Antibody side chains against a charged patch of an SLH domain-containing protein

This site posed a problem of mixed chemistry. Its helices and loops carried acidic side chains interspersed with arginines and hydrophobic groups, so a binder had to accommodate both charges and cover nonpolar surface without stranding polar groups away from water. The target was an SLH domain-containing protein from Bacillota, possibly a single domain of it, and the binder was an antibody Fv. All structures here were computed, and each effect on binding came from a calculation on the modelled interface, not from an experiment.

Target sequence: MTREQMAVLLYRYAGYQMADTIDRAPLDSFPDSSKVSDWAYEAMSWAVAQGILTGSANGTVIMLNPTGSATRAELATVLMRYQER

Starting antibody: VH: DVQLQESGPSLVKPSQTLSLTCSVTGDSVTRRYWSWIRKFPGNRLEYMGYVNLSGSPSYNPSLKSRISITRDTSKNQYYLDLNSVTTEDTATYYCANVAPWIWGQGTLVTVSA VL: DIVLTQSPATLSVTPGNSVSLSCRASQSVKRMLHWYQQKSHESPRLLIKYGTSLDSGIPSRFRGRGRGTRFRLSINSVETEDFGMYFCQQSFKTPTTFGGGTKLEIK

Numbering runs sequentially along each chain rather than following an antibody scheme. Antibody residues are marked VH or VL, and unmarked residues belong to the target. Each mutant was built on and compared with the reference, meaning the best design up to that point.

VL K30R changed a CDR-L1 lysine that formed a salt bridge with D38. The mutant was predicted to strengthen binding and became the reference. Arginine kept the bridge and added a hydrogen bond to the V36 backbone, probably because its broad guanidinium group can serve several acceptors at once. Elsewhere, VL R31 settled against D38 and VL K49 paired with E42.

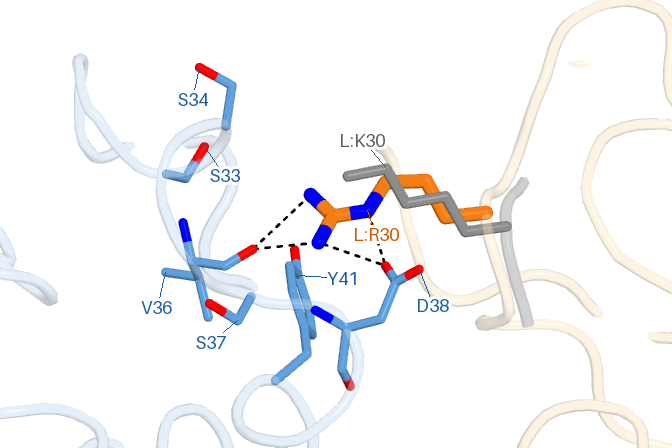
VL K30R near V36, D38 and Y41, with the old side chain gray, the new one orange and target residues blue. These views use one predicted model apiece and draw its polar contacts as dashes; the text follows the consensus of the predictions, so the two can differ.

VL Y50F removed the hydroxyl from a CDR-L2 tyrosine that hydrogen-bonded to R24 and lay against E42. This was expected to reduce affinity. The ring still met E42, but the bond to R24 was gone, suggesting that the hydroxyl did useful work.

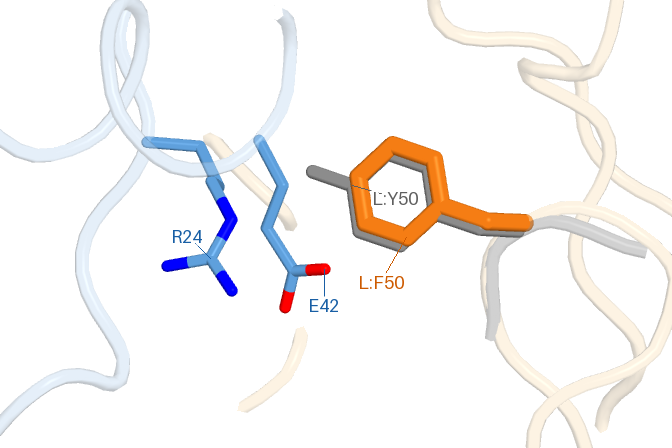
VL Y50F with target residues R24 and E42.

VL Y50R put a positive charge in place of that same tyrosine between R24 and E42. The model made this mutant far less likely to bind. Arginine formed a salt bridge with E42, and VL R30 gained a bond to the S34 backbone, but the R24 hydrogen bond and the VL K49 bridge to E42 both disappeared. The new charge apparently just took over a neighbor's partner, while being poorly suited to R24.

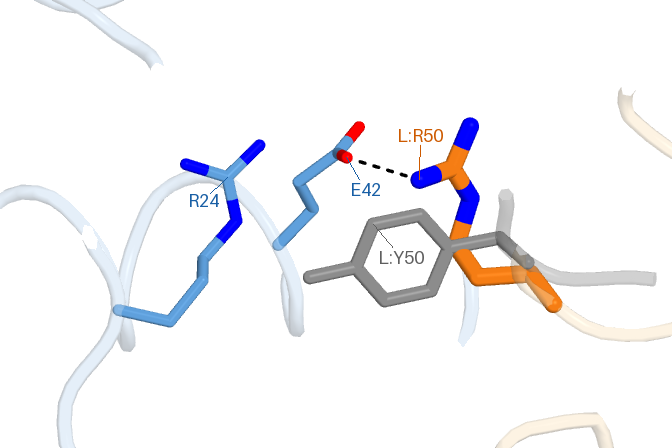
VL Y50R alongside R24 and E42.

The framework edit VL K49R replaced a lysine that bridged to E42 while sitting near the like charge of R24. Predicted binding was essentially unchanged, and the lysine stayed. Arginine remained close to R24 and made no bridge to E42, so that bridge alone seemed dispensable.

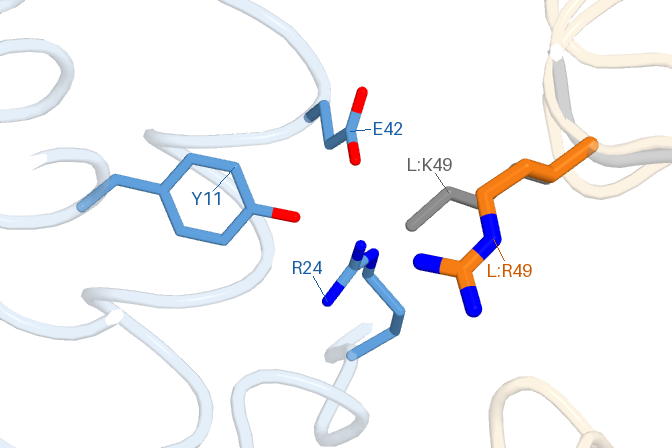
VL K49R with Y11, R24 and E42 of the target.

In CDR-H1, VH R31Q neutralized an arginine that rested against another arginine, R85. Expected affinity stayed about the same, and the edit was not kept. Glutamine left R85 and only grazed D23. Relief from repulsion may have been offset by lost contact, or neither may have mattered much.

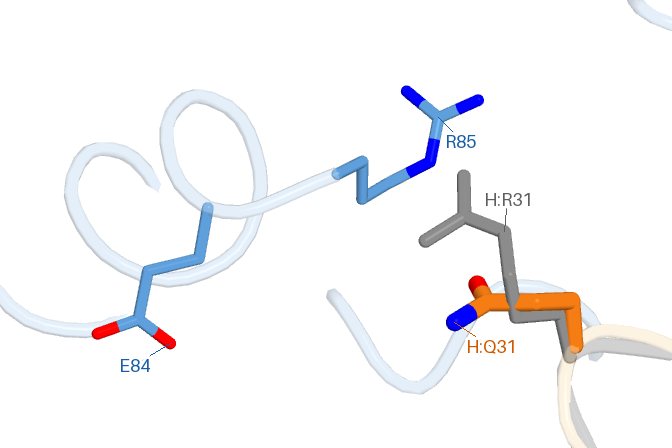
VH R31Q near E84 and R85.

VL R30A cut away the side chain that held D38 and the V36 backbone. Binding was predicted to weaken. Alanine scarcely reached D38, and VL K49 lost its bridge to E42. VL R31 stepped in to pair with D38, but that evidently did not replace an arginine able to engage acid and backbone together.

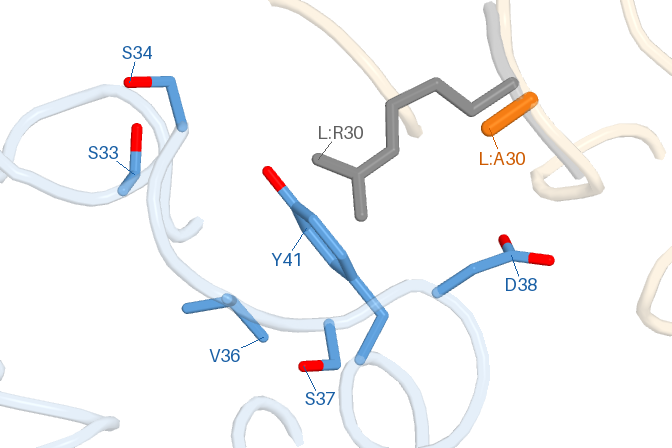
VL R30A beside S34, V36, D38 and Y41.

VH R32L swapped out a CDR-H1 arginine that lay against D23 and formed salt bridges with it and D20. By the model, the mutant was less likely to bind. Leucine kept the contact with D23 but could pair with neither carboxylate, so this acidic loop seemed to need charge as well as bulk.

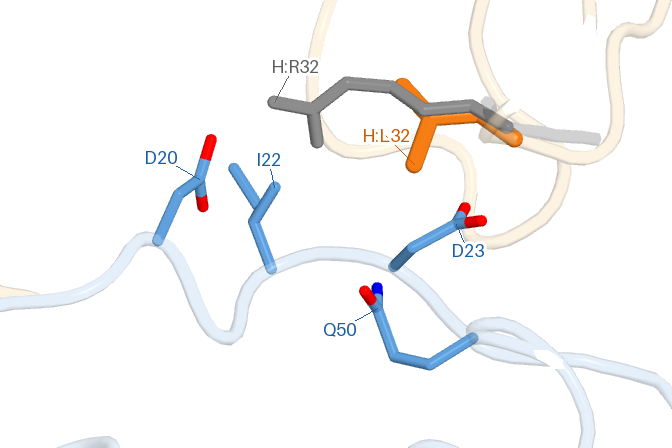
VH R32L with D20, I22, D23 and Q50.

VH R31H returned to the arginine resting against R85. No real change in affinity was expected, and the reference stood. The new residue hydrogen-bonded to R85 through its backbone. With arginine, glutamine and histidine all faring alike, this position appeared tolerant.

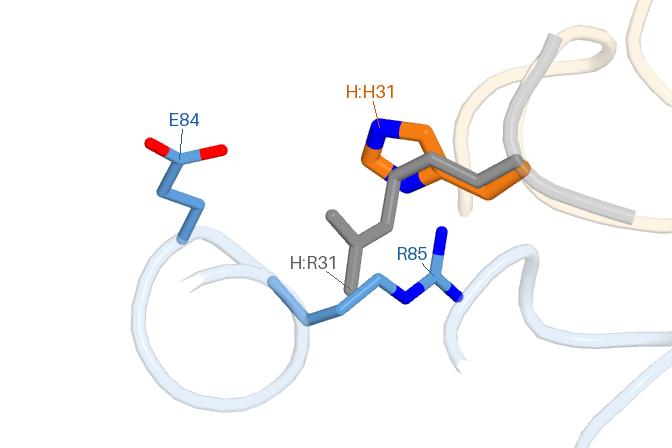
VH R31H next to E84 and R85.

VH L53S shortened a CDR-H2 leucine that only brushed V48, A49, Q50 and G51. The edit was predicted to impair binding. Serine retained a faint contact with A49, while VH Y33 lost its contact there and VH R32 lost its bridge to D23. VH D27 also came near the like-charged D20. The leucine may have mattered mostly by keeping CDR-H1 in position.

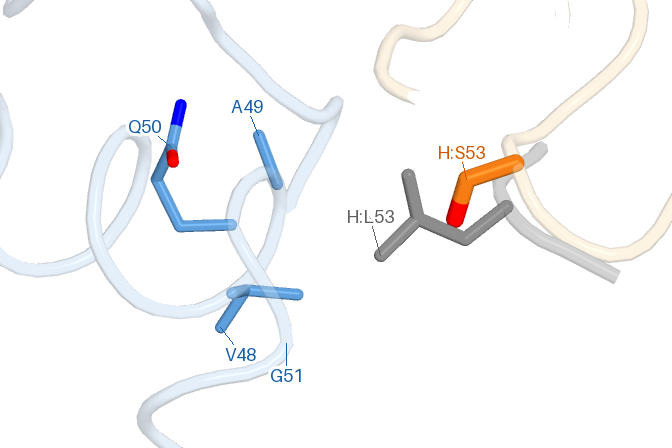
VH L53S facing V48, A49, Q50 and G51.

VH N97Y introduced a large ring at the CDR-H3 asparagine that hydrogen-bonded to the I22 backbone. Affinity was expected to fall sharply. Tyrosine lost that bond and made only glancing contact with D23, while VH V98 came off P26 and VL K49 off E42. Losses in both chains suggested that the ring disturbed how the Fv sat on the target.

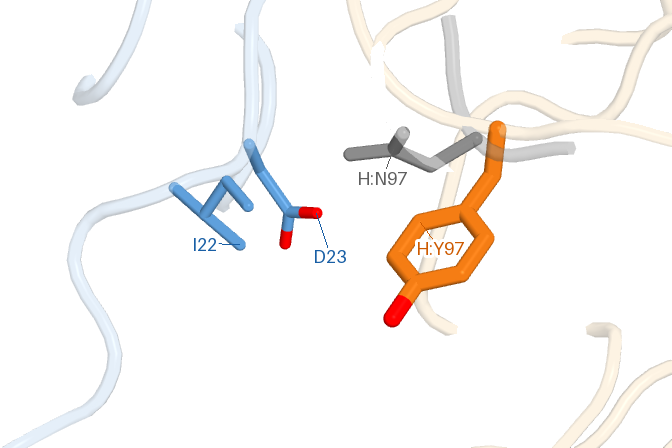
VH N97Y with I22 and D23.

VH A99I enlarged a CDR-H3 alanine that sat against R24. This mutant was predicted to weaken binding. Isoleucine still touched R24, and VH N97 gained a hydrogen bond to D23, but VL R31 left D38 and VL K49 moved away from R24 and E42. The branched side chain probably took up room the light chain needed for a close approach.

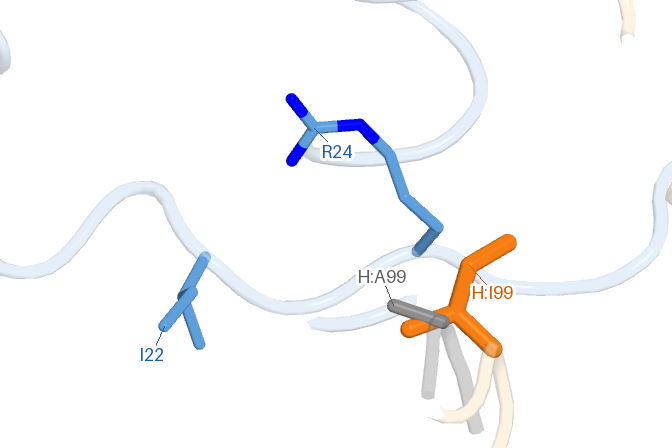
VH A99I near I22 and R24.

On the heavy chain, VH Y50N replaced the CDR-H2 tyrosine that lay against P26. The model rated the mutant less likely to bind. Asparagine made no lasting contact with the target, and VH V98 also lost P26. Aromatic faces pair well with proline rings, and a short amide presumably could not supply that surface.

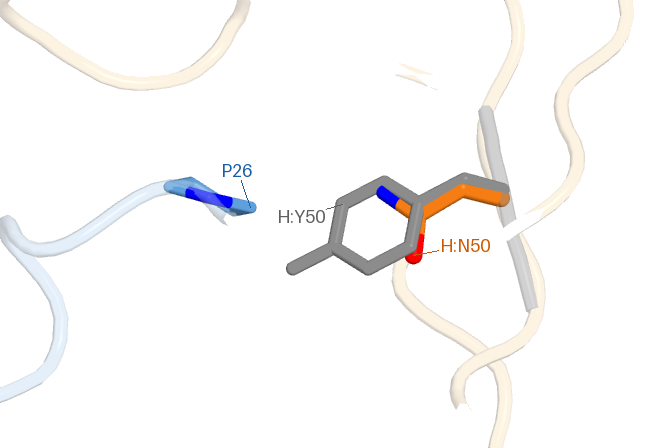
VH Y50N with target residue P26.

VH N97M exchanged the amide bonded to the I22 backbone for a flexible, nonpolar chain. Predicted binding was impaired. Methionine nestled against I22 and D23 without the hydrogen bond, and VH D27 drew close to D20. Added contact seemed a poor substitute for satisfying a backbone polar group.

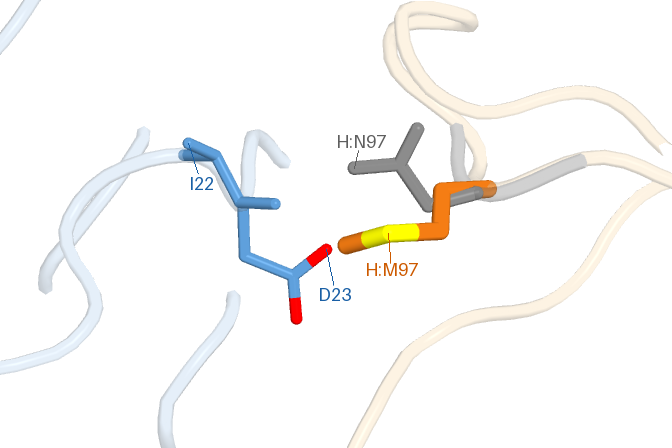
VH N97M beside I22 and D23.

In CDR-L3, VL F92Y added a hydroxyl to a phenylalanine lying against Y41. It was expected to enhance affinity, and this mutant, which also carried VL K30R, became the reference. Tyrosine kept the contact with Y41 and showed no new hydrogen bond, so the contacts did not explain the gain.

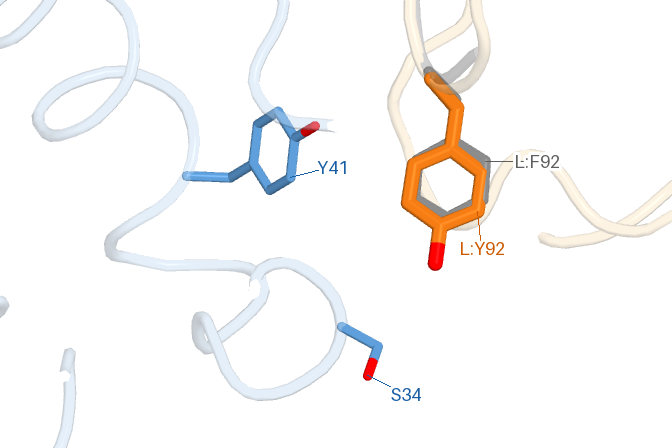
VL F92Y with S34 and Y41.

VL K49Y put an aromatic residue in place of the lysine that bridged to E42 near R24. The prediction was weaker binding. Tyrosine hardly reached E42, and VH N97 lost its bond to the I22 backbone. Since arginine had given up the E42 bridge without penalty, the likelier causes were the ring's shape or the loss of positive charge in this area.

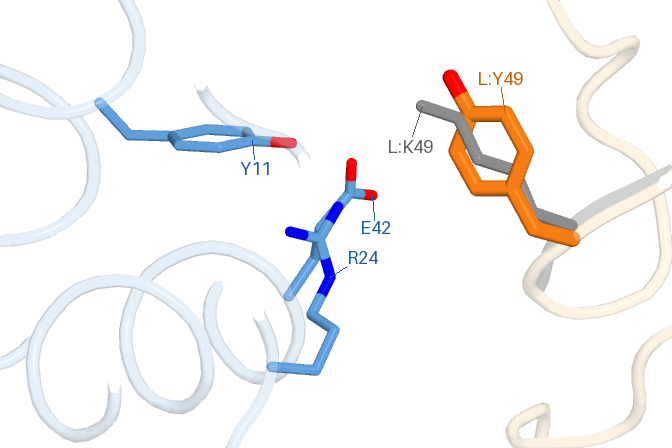
VL K49Y among Y11, R24 and E42.

VL R30N shortened and neutralized the arginine that, in the current reference, bridged to D38 and bonded to the backbones of both S34 and V36. A large loss of affinity was expected. Asparagine only skimmed D38, and the contacts of VL R31 with D38, VL K49 with E42 and VL Y92 with Y41 vanished too. As with alanine, a short, uncharged residue seemed unable to anchor this side of the interface.

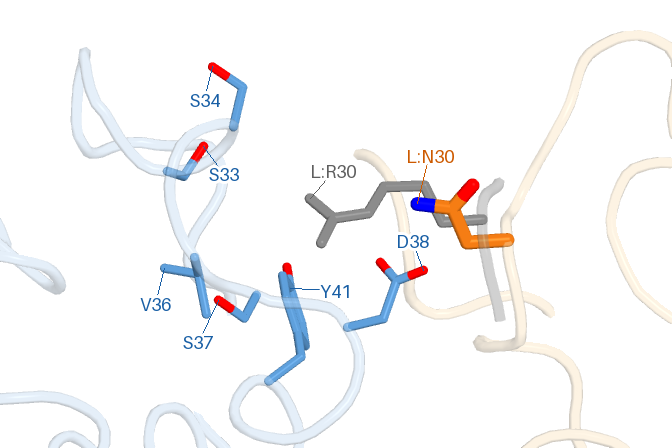
VL R30N near S34, V36, D38 and Y41.

VH N97D turned the amide bonded to the I22 backbone into a carboxylate of nearly the same size. That made binding less likely in the model. Aspartate lost the bond and sat near D23, with VH D27 also close to D20. Charge repulsion probably contributed, but the loss common to all substitutions here was the backbone hydrogen bond.

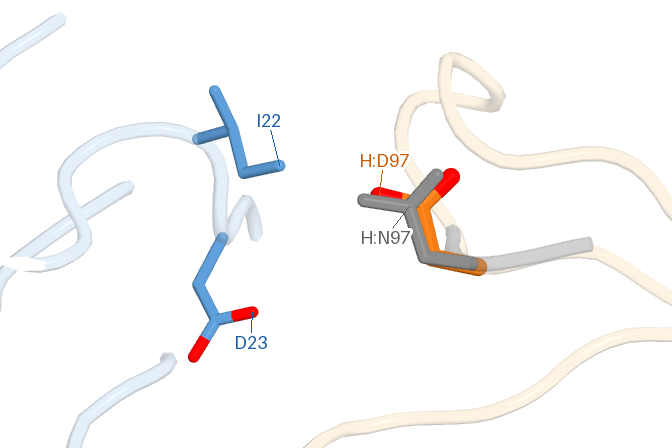
VH N97D with I22 and D23.

VL Y92S kept a hydroxyl but removed the ring that lay against Y41. The edit was predicted to weaken binding. Serine made only slight contact with D28 and Y41, and VH N97 lost its bond to I22. A hydroxyl apparently helped at this position only when an aromatic ring carried it.

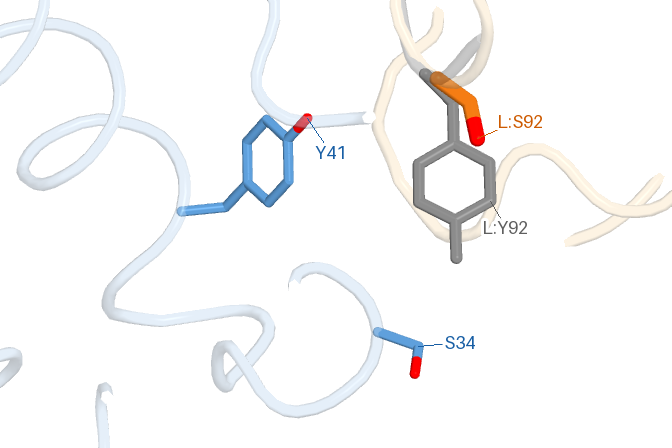
VL Y92S beside S34 and Y41.

The best design overall was VL K30R + VL F92Y, which had a confidently modelled interface and was predicted to bind more strongly than the starting antibody.

Its sequence: VH: DVQLQESGPSLVKPSQTLSLTCSVTGDSVTRRYWSWIRKFPGNRLEYMGYVNLSGSPSYNPSLKSRISITRDTSKNQYYLDLNSVTTEDTATYYCANVAPWIWGQGTLVTVSA VL: DIVLTQSPATLSVTPGNSVSLSCRASQSVRRMLHWYQQKSHESPRLLIKYGTSLDSGIPSRFRGRGRGTRFRLSINSVETEDFGMYFCQQSYKTPTTFGGGTKLEIK

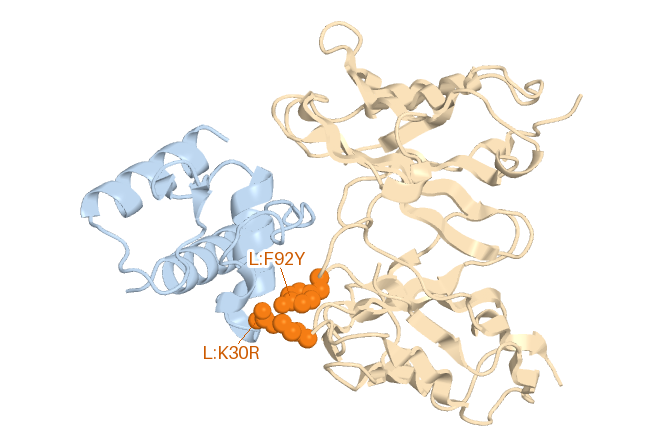
The whole final complex, with the target pale blue, the antibody pale orange and side chains that differ from the start as orange spheres.

The predictions favored long, positive side chains at the target's acidic spots: arginine at VL 30 for D38 and the nearby backbone, and at VH 32 for D20 and D23. They favored aromatic rings at VH 50 against P26 and at VL 92 against Y41, with tyrosine the best tried at both. Precise hydrogen bonding appeared to matter at VL Y50, which met R24, and at VH N97, which met the I22 backbone. Alanine was preferred to isoleucine at VH 99, and leucine to serine at VH 53. VL 49 accepted lysine or arginine, while VH 31 tolerated everything tried. VH W101 against I22 and R24, and VL T94 bonded to D28, also lined the interface but were never varied.

The changes the predictions disfavored were short or neutral replacements for the anchoring arginines, loss of the aromatic rings, added bulk at VH 97 or VH 99, an acid beside D23, and arginine at VL 50 beside R24. A new salt bridge or extra contact generally did not pay when it cost an existing hydrogen bond or displaced its neighbors.